# Refining a minibinder against a bacterial protein, step by step

The target was a bacterial protein containing a gamma-butyrobetaine hydroxylase-like N-terminal domain, and the starting design was a helical minibinder of 86 residues.

Target: MRLEPTNIQQIGDELAIAWNDGTESFFKLEMLRRTCPCAACGGEPDVLGNVSSRQRGITYTDKSFQLVGFDLVGGYALQPRWEDGHSSGIYSFTYLRRLAQAAD

Starting design: GSENEDDSEEDIEFLRDLAREIEKQAEKGNFGTVINLLEVAIDILDEDYAEILQAFIDRIANQPDEDDKAEIAQEAIEILKDIIRS

Backbone model:
Amino acid sequence: MRLEPTNIQQIGDELAIAWNDGTESFFKLEMLRRTCPCAACGGEPDVLGNVSSRQRGITYTDKSFQLVGFDLVGGYALQPRWEDGHSSGIYSFTYLRRLAQAAD
Amino acid sequence: GSENEDDSEEDIEFLRDLAREIEKQAEKGNFGTVINLLEVAIDILDEDYAEILQAFIDRIANQPDEDDKAEIAQEAIEILKDIIRS
């Protein structure tokens, strides 16, 4: 069974995802933005499954942590659109599940 | 019965779309995303193919040079395409 969301909603400063295995994950929007895997943000998983931004002059504003919306990509990923105009991050559902487990 | 339904055609179409997206992200230099999408492929591939792709993930993650990352990613993409064709 491939991991897929059944529901995705923003609740305050968190994104709530219900998964097709009956579990739920909650993501602080700031944490999602800081772990964006795109080249500009430099988020990469390490060998322990942790993800950190490789920051090189990244400046965040309040808009960097607020969503305009999000799109689903190919049945395997989520692409958030941020209010600062950033939208190049594609978060696989596997990556999102890993982020949720690391934040516990 | 439905338990013997051939899921491989559905998985092949999924992998084909996934490979196309990996290629687009590699062309943009989004190697963190390339790694994450390769991990999606690993979850549905046979163990032998999954080990091969995991080795490419490790090579991409440990390579400091962006041009060399792109070359490794292209090799991984070609292997994924070969798996899809088999």

The binder's first helix lay against target Arg2 and Tyr76, and the following loop met target Cys38 and Ala39. Its second helix reached target Pro37, Ile90 and a helix bearing Thr94, Tyr95 and Arg98.

All structures and effects on binding described here were computed, and none has been tested experimentally. Each step modified the parent, the best design up to that point, and was compared with it. Substituted residues always belong to the binder, and their contact partners to the target.

## Step 1

Aspartate 11 to tryptophan and phenylalanine 14 to histidine, in the first helix, came with glycine 32 to leucine. Asp11 had formed a salt bridge with Arg2, Phe14 had packed against Arg2 and Tyr76, and Gly32 had grazed Pro37.

Computed binding went down, and no reliable pose emerged. Losing the charge pair with Arg2 may have contributed.

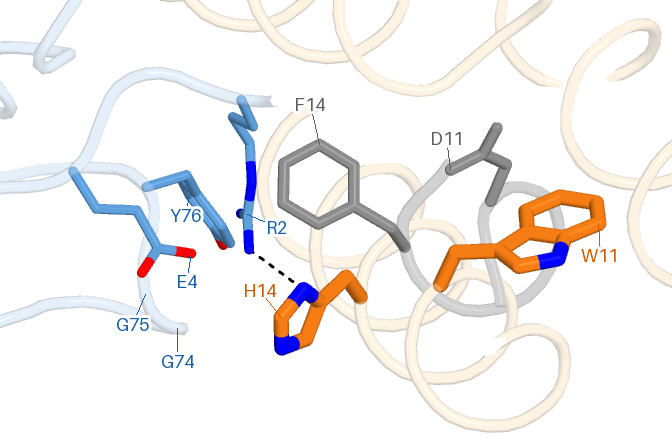
Positions 11 and 14 near Arg2 and Tyr76, with old side chains gray, new ones orange and target residues blue. In every panel, a dashed line is a polar contact in that particular model; some don't hold up in repeat predictions, and the text doesn't count them.

## Step 2

Phenylalanine 14 to methionine and aspartate 17 to valine were combined with lysine 69 to arginine. Phe14 had rested on Arg2 and Tyr76, Asp17 had hydrogen-bonded to Tyr76, and Lys69, in the fourth helix, had brushed Glu44.

The variant scored far below the parent, with its placement uncertain. Removing both a ring and a hydrogen-bonding side chain plausibly loosened the hold on Tyr76.

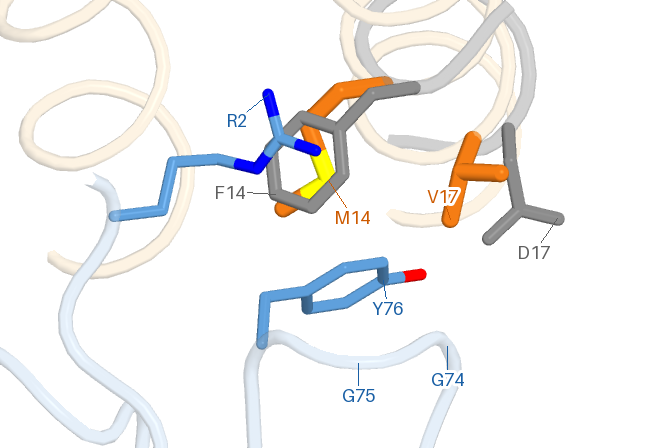
Met14 and Val17, laid onto the parent's pose, near target Arg2 and Tyr76.

## Step 3

This step changed phenylalanine 14 to tryptophan, asparagine 36 to leucine and serine 86 to glutamine. Phe14 had contacted Arg2 and Tyr76, Asn36 in the second helix had touched Tyr95, and the terminal Ser86 had no lasting partner.

Computed binding went up, making this the parent. Trp14 kept the old partners, Leu36 reached Pro37 as well as Tyr95, and binder Glu21 gained Ile90. A broader ring and a nonpolar side chain between proline and tyrosine probably buried more surface, though their effects were not separated.

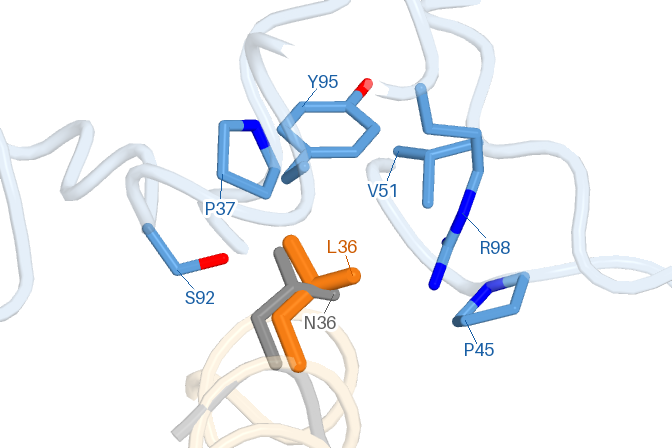
Asparagine 36 to leucine beside target Pro37 and Tyr95.

## Step 4

Leucine 18 to methionine, glutamate 21 to aspartate and aspartate 43 to glutamine came next. Leu18 had packed against Tyr76, Glu21 had spanned Val73, Tyr76 and Ile90, and Asp43 had only skimmed Thr94.

The design ranked much lower. Met18 stayed on Tyr76 and Gln43 found no steady partner. The shorter Asp21 hydrogen-bonded to Tyr76 but left Val73 and Ile90, while binder Asp17 lost its bond to Tyr76. Disturbed packing around that ring may explain the drop.

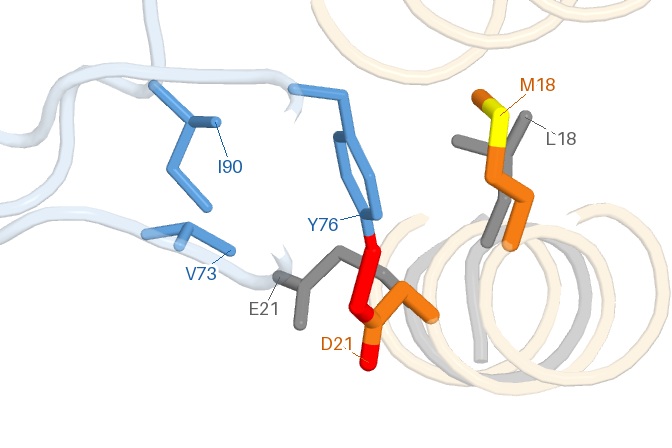
Met18 and Asp21 with target Val73, Tyr76 and Ile90.

## Step 5

The substitutions were phenylalanine 31 to methionine, valine 40 to isoleucine and lysine 69 to phenylalanine. Phe31 had lightly touched Glu44, and Val40 had sat at the edge of Tyr76, Ser92 and Thr94. In this parent, Lys69 formed a salt bridge with Glu44.

Computed binding fell sharply, leaving no dependable pose. Crowding at position 40 and the lost charge pair were both possible causes.

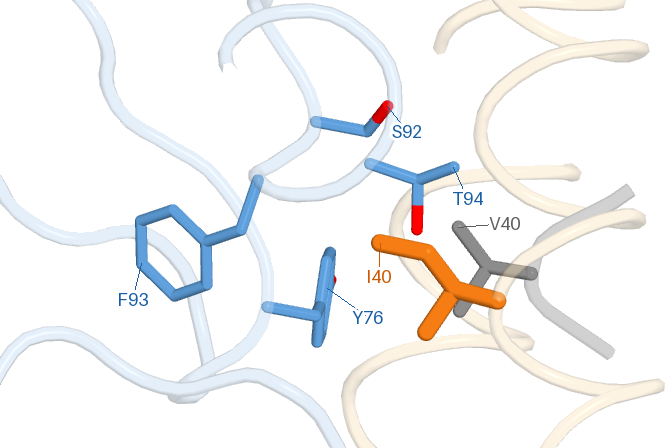
Valine 40 to isoleucine near target Tyr76, Ser92 and Thr94.

## Step 6

Glutamine 25 to asparagine joined asparagine 30 to tyrosine and leucine 36 to methionine. Gln25 had grazed Ile90, and Leu36 had lain against Pro37 and Tyr95. Asn30, in the loop, had touched Cys38 and hydrogen-bonded to the Ala39 backbone.

This variant scored far lower and could not be placed confidently. A bulky tyrosine may have been unable to reproduce the loop's backbone bond.

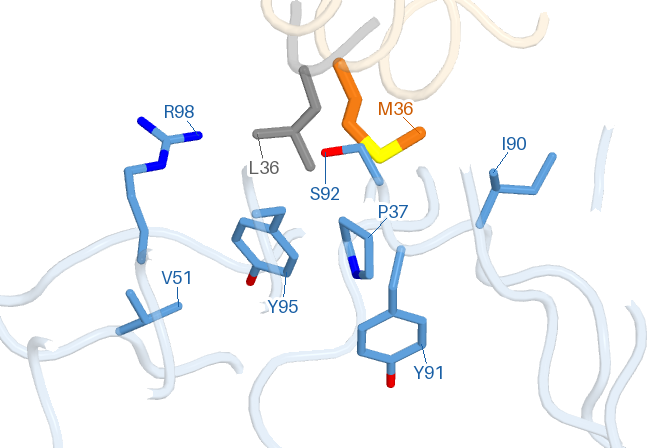
Leucine 36 to methionine near target Pro37 and Tyr95.

## Step 7

Leucine 18 to tyrosine, leucine 36 to aspartate and asparagine 62 to arginine were tried together. Leu18 had met Tyr76, Leu36 had met Pro37 and Tyr95, and Asn62 in the third helix had brushed Val47.

The result ranked far below the parent, without a trustworthy pose. Burying a carboxylate against nonpolar rings is usually costly, and Tyr18 may also have been too large.

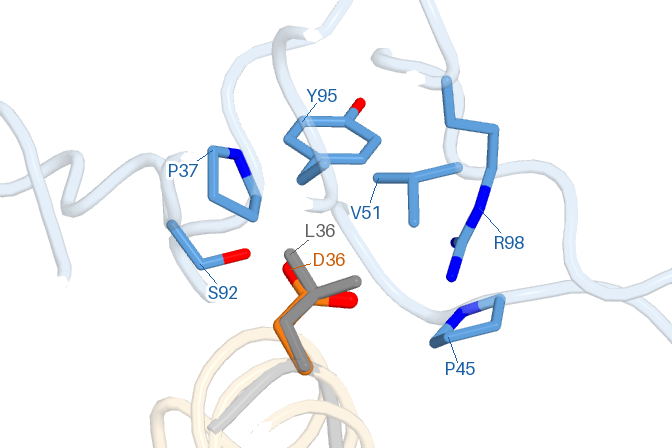
Asp36, laid onto the parent's pose, near target Pro37 and Tyr95.

## Step 8

Leucine 37 to phenylalanine was the only substitution. Leu37, in the second helix, had packed against Tyr76.

Computed binding went down. Phe37 added Ala77, Ile90 and Ser92, and binder Asp43 hydrogen-bonded to Thr94, but binder Glu21 left Ile90. The ring may have displaced Glu21, although the contacts do not clearly explain the decline.

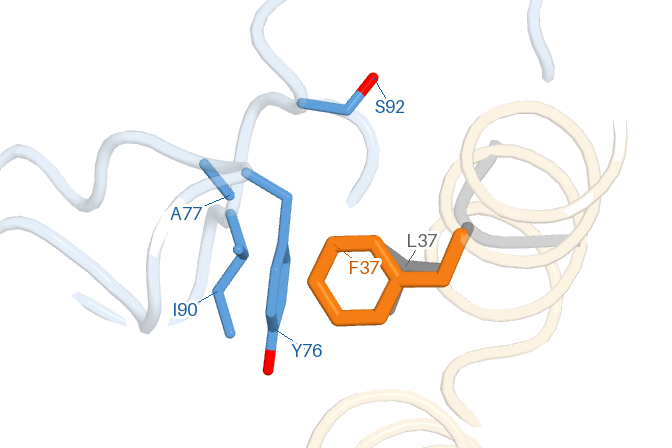
Leucine 37 to phenylalanine among target Tyr76, Ala77, Ile90 and Ser92.

## Step 9

Here aspartate 11 to alanine accompanied leucine 36 to glutamate and lysine 69 to glutamate. Asp11 had paired with Arg2 and Lys69 with Glu44, while Leu36 had covered Pro37 and Tyr95.

The variant scored far below the parent, and its pose was unresolved. Giving up these salt bridges while putting charge on a nonpolar patch probably compounded the cost.

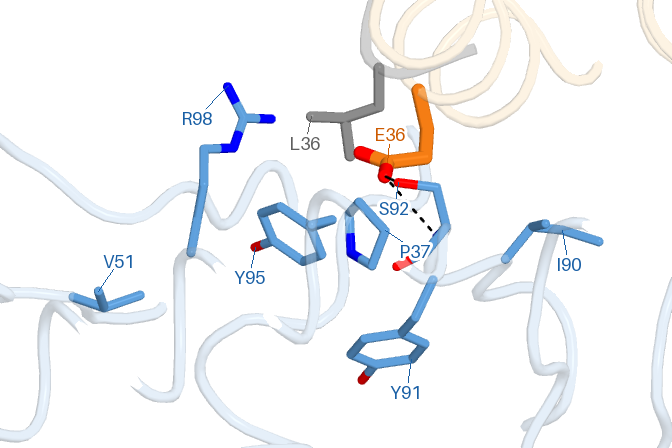
Leucine 36 to glutamate near target Pro37, Ser92 and Tyr95.

## Step 10

This step made aspartate 11 to glutamate, asparagine 30 to aspartate and phenylalanine 31 to tryptophan. Asp11 had paired with Arg2, Asn30 had held Cys38 and the Ala39 backbone, and Phe31 had skimmed Glu44.

Computed binding was essentially unchanged, so the parent stayed. Glu11 and Asp30 preserved the old interactions, and Trp31 made no steady contact. Binder Lys69 lost its salt bridge, perhaps offset by binder Asp43 bonding to Thr94 and binder Ala61 meeting Pro45.

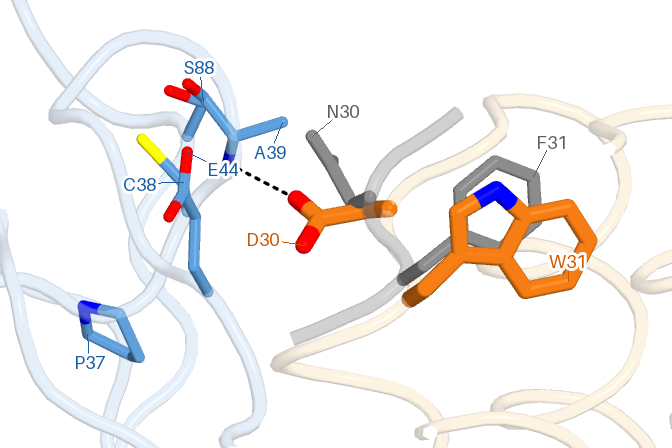
Asp30 and Trp31 near target Cys38, Ala39 and Glu44.

## Step 11

Glycine 29 to tryptophan, glycine 32 to glutamine and leucine 36 to glutamine followed. Gly29 had grazed Ala39, Gly32 had lain near Pro37 and Gly43 through Pro45, and Leu36 had packed against Pro37 and Tyr95.

The design ranked much lower. Trp29 and Gln32 made only glancing contacts. Gln36 hydrogen-bonded to Ser92 and the Ile90 and Ser92 backbones but left Pro37. Binder Asp17 lost its hydrogen bond and Lys69 its salt bridge. The new bonds apparently could not repay these losses, and replacing glycines may have strained the binder.

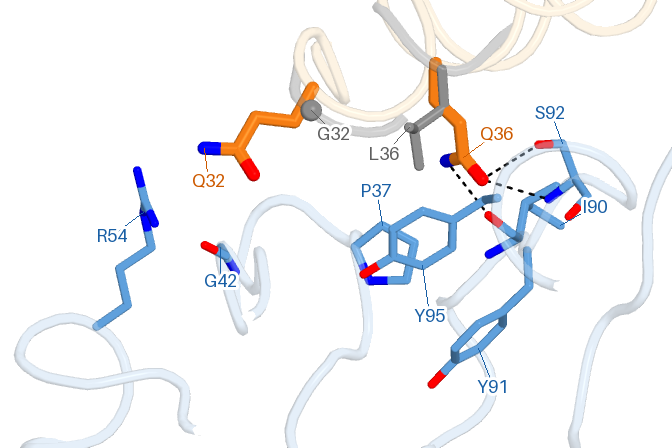
Gln32 and Gln36 near target Pro37, Ile90, Ser92 and Tyr95.

## Step 12

Tryptophan 14 to valine was combined with glutamate 21 to phenylalanine and isoleucine 44 to leucine. Trp14 and Ile44 had both touched Arg2, Trp14 also met Tyr76, and Glu21 had spanned Val73, Tyr76 and Ile90.

Computed binding dropped steeply, and no convincing pose remained. Valine was probably too small to cover what tryptophan had.

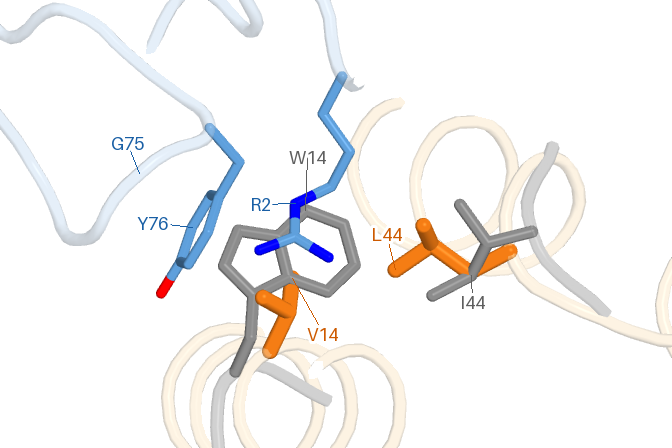
Val14 and Leu44, laid onto the parent's pose, near target Arg2 and Tyr76.

## Step 13

The substitutions were asparagine 30 to alanine, threonine 33 to leucine and leucine 36 to isoleucine. Asn30 and Thr33 had hydrogen-bonded to the backbones of Ala39 and Pro37, respectively, in the starting design, and Leu36 had rested on Pro37 and Tyr95.

The variant scored far lower. Ala30 merely packed against Ala39, Leu33 touched Pro37, Cys38 and Ile90, and Ile36 added Pro45 and Ser92. Binder Asp17 lost its hydrogen bonds to Tyr76, and Glu21 stopped packing there. Extra nonpolar contact seemingly could not replace the polar anchoring.

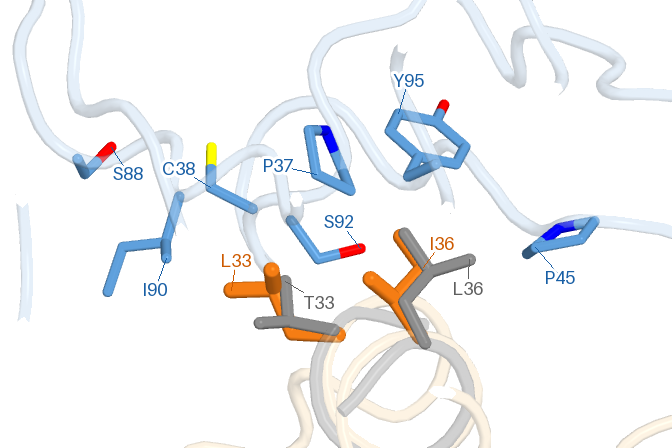
Leu33 and Ile36 with target Pro37, Cys38, Ile90 and Tyr95.

## Step 14

Valine 40 to leucine stood alone. Val40 had only lightly touched Tyr76, Ser92 and Thr94.

Computed binding went down substantially. Leu40 packed against Tyr76 and Ser92, and binder Trp14 bonded to the Gly75 backbone, but binder Glu21 left Ile90. The larger side chain may have wedged the surfaces out of alignment, which would also fit the isoleucine variant.

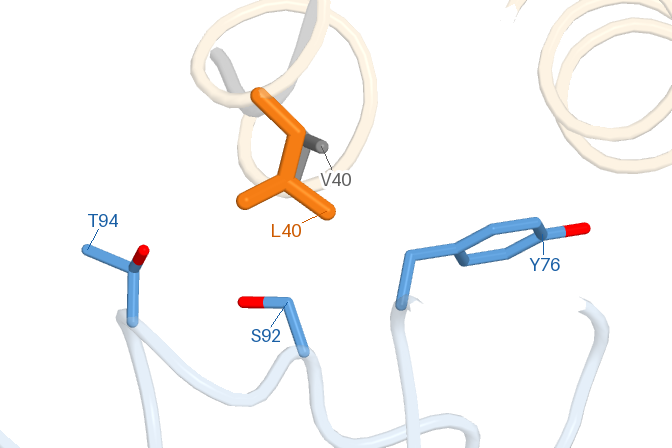
Valine 40 to leucine beside target Tyr76, Ser92 and Thr94.

## Step 15

Glutamate 21 to tyrosine was another single substitution. Glu21 had lain across Val73, Tyr76 and Ile90.

It ranked far lower and gave no reliable pose. Together with the aspartate and phenylalanine variants, this suggested a site suited to a long, flexible side chain.

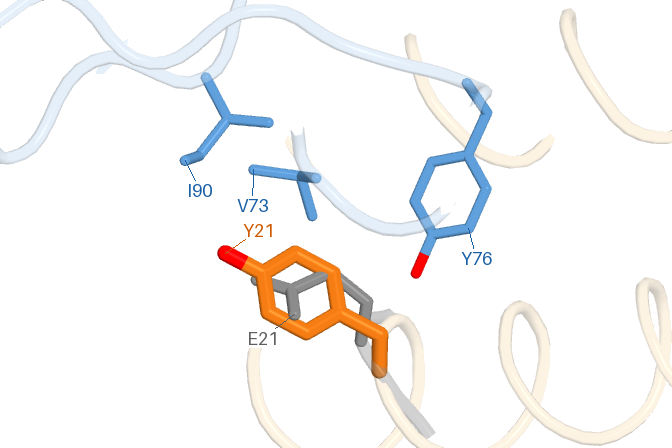
Glutamate 21 to tyrosine near target Val73, Tyr76 and Ile90.

## Step 16

Aspartate 17 to asparagine, asparagine 30 to glutamate and aspartate 43 to glutamine came together. Asp17 had bonded to Tyr76 through side chain and backbone, Asn30 had held Cys38 and the Ala39 backbone, and Asp43 had skimmed Thr94.

The design scored above the parent and replaced it. Glu30 kept the loop's interactions and added packing against Ala39, while Gln43 settled onto Thr94. Asn17 kept only its backbone bond, and binder Glu21 left Ile90. Longer reach at positions 30 and 43 may have helped, though Gln43 had also appeared in the much lower-ranked step 4.

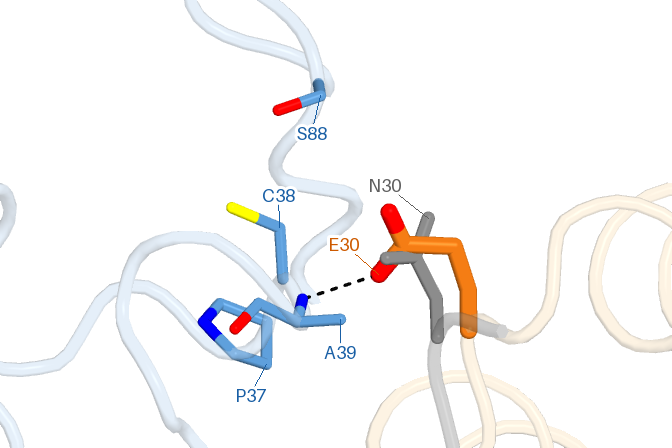
Asparagine 30 to glutamate beside target Cys38 and Ala39.

## Step 17

This step changed glutamate 30 to leucine, leucine 36 to lysine and glutamate 39 to lysine. Glu30 had held Cys38 and Ala39, Leu36 had covered Pro37 and Tyr95, and Glu39 had formed a salt bridge with Arg98.

Computed binding fell heavily, and the binder adopted a different pose. Leu30 met target Ala18 and Glu24, Lys36 touched target Ile11 and Phe26 and paired with target Glu14, and Lys39 had no steady partner. Positive charges near Arg98 probably disfavored the original site.

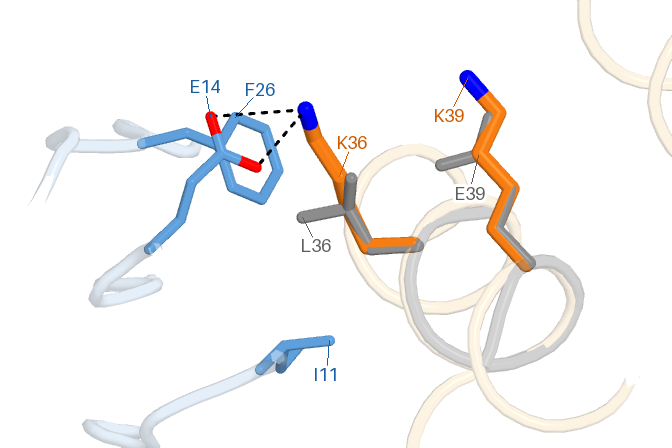
Lys36 and Lys39 with target Ile11, Glu14 and Phe26, the old binder laid onto the new pose.

## Step 18

Leucine 37 to phenylalanine was applied alone to the current parent, where Leu37 packed against Tyr76.

Computed binding went up, and this became the parent. Phe37 again spanned Tyr76, Ala77, Ile90 and Ser92. This time the backbones of binder Trp14 and Leu18 gained hydrogen bonds to Tyr76, and binder Val40 packed against it. Unlike in step 8, Glu21 had already left Ile90, so the ring may have filled the space without displacing anything.

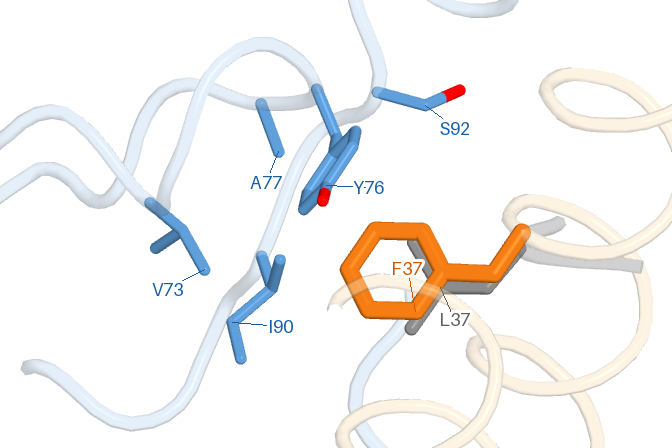
Leucine 37 to phenylalanine with target Val73, Tyr76, Ala77, Ile90 and Ser92.

## Step 19

Isoleucine 12 to lysine and isoleucine 83 to valine accompanied leucine 18 to methionine. Neither isoleucine had steadily touched the target, whereas Leu18 had packed against Tyr76 and bonded to it through its backbone.

The variant ranked far lower and was not kept. Met18 still touched Tyr76, but the backbone bonds from positions 14 and 18 disappeared. Binder Thr33 left Ile90, and Phe37 left Ser92. Methionine may have unsettled Tyr76, or the other substitutions may have disturbed the binder's own packing.

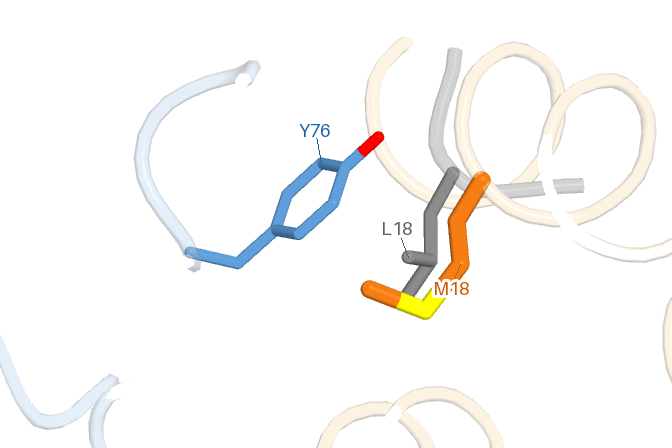
Leucine 18 to methionine beside target Tyr76.

## What this target wants from a binder

The best design came from step 18. It ranked far above the start, with a confidently predicted interface, and carried Trp14, Asn17, Glu30, Leu36, Phe37, Gln43 and Gln86.

Final design: GSENEDDSEEDIEWLRNLAREIEKQAEKGEFGTVILFLEVAIQILDEDYAEILQAFIDRIANQPDEDDKAEIAQEAIEILKDIIRQ

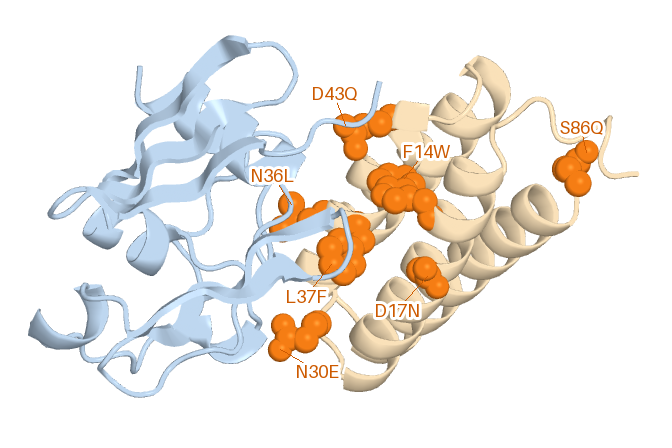
The final complex, with the target pale blue, the binder pale orange and side chains that differ from the start as orange spheres.

The predictions favored enclosing target Tyr76 with a large aromatic at binder position 14, leucine at 18 and a compact valine at 40. Phenylalanine at 37 extended this packing toward target Ile90, but helped only after the substitutions at 17, 30 and 43. Leucine at 36 suited target Pro37, Pro45 and Tyr95, although its alternatives were only tested in combinations.

Around this core, the models favored a polar side chain at 30 able to bond to the target's Ala39 backbone. Binder Gln43 ended up against target Arg2 and Thr94 and bonded to the Leu3 backbone, with binder Ile44 also on Arg2. Acids at 11 and 39 complemented target Arg2 and Arg98, and binder Lys69 paired with target Glu44, despite the like charge of binder Glu66 nearby.

The predictions argued against a ring at 21, extra bulk at 40, charge at 36 and designs that abandoned the loop's backbone bond. Added contacts did not guarantee a higher rank, and a substitution's predicted value could depend on its parent.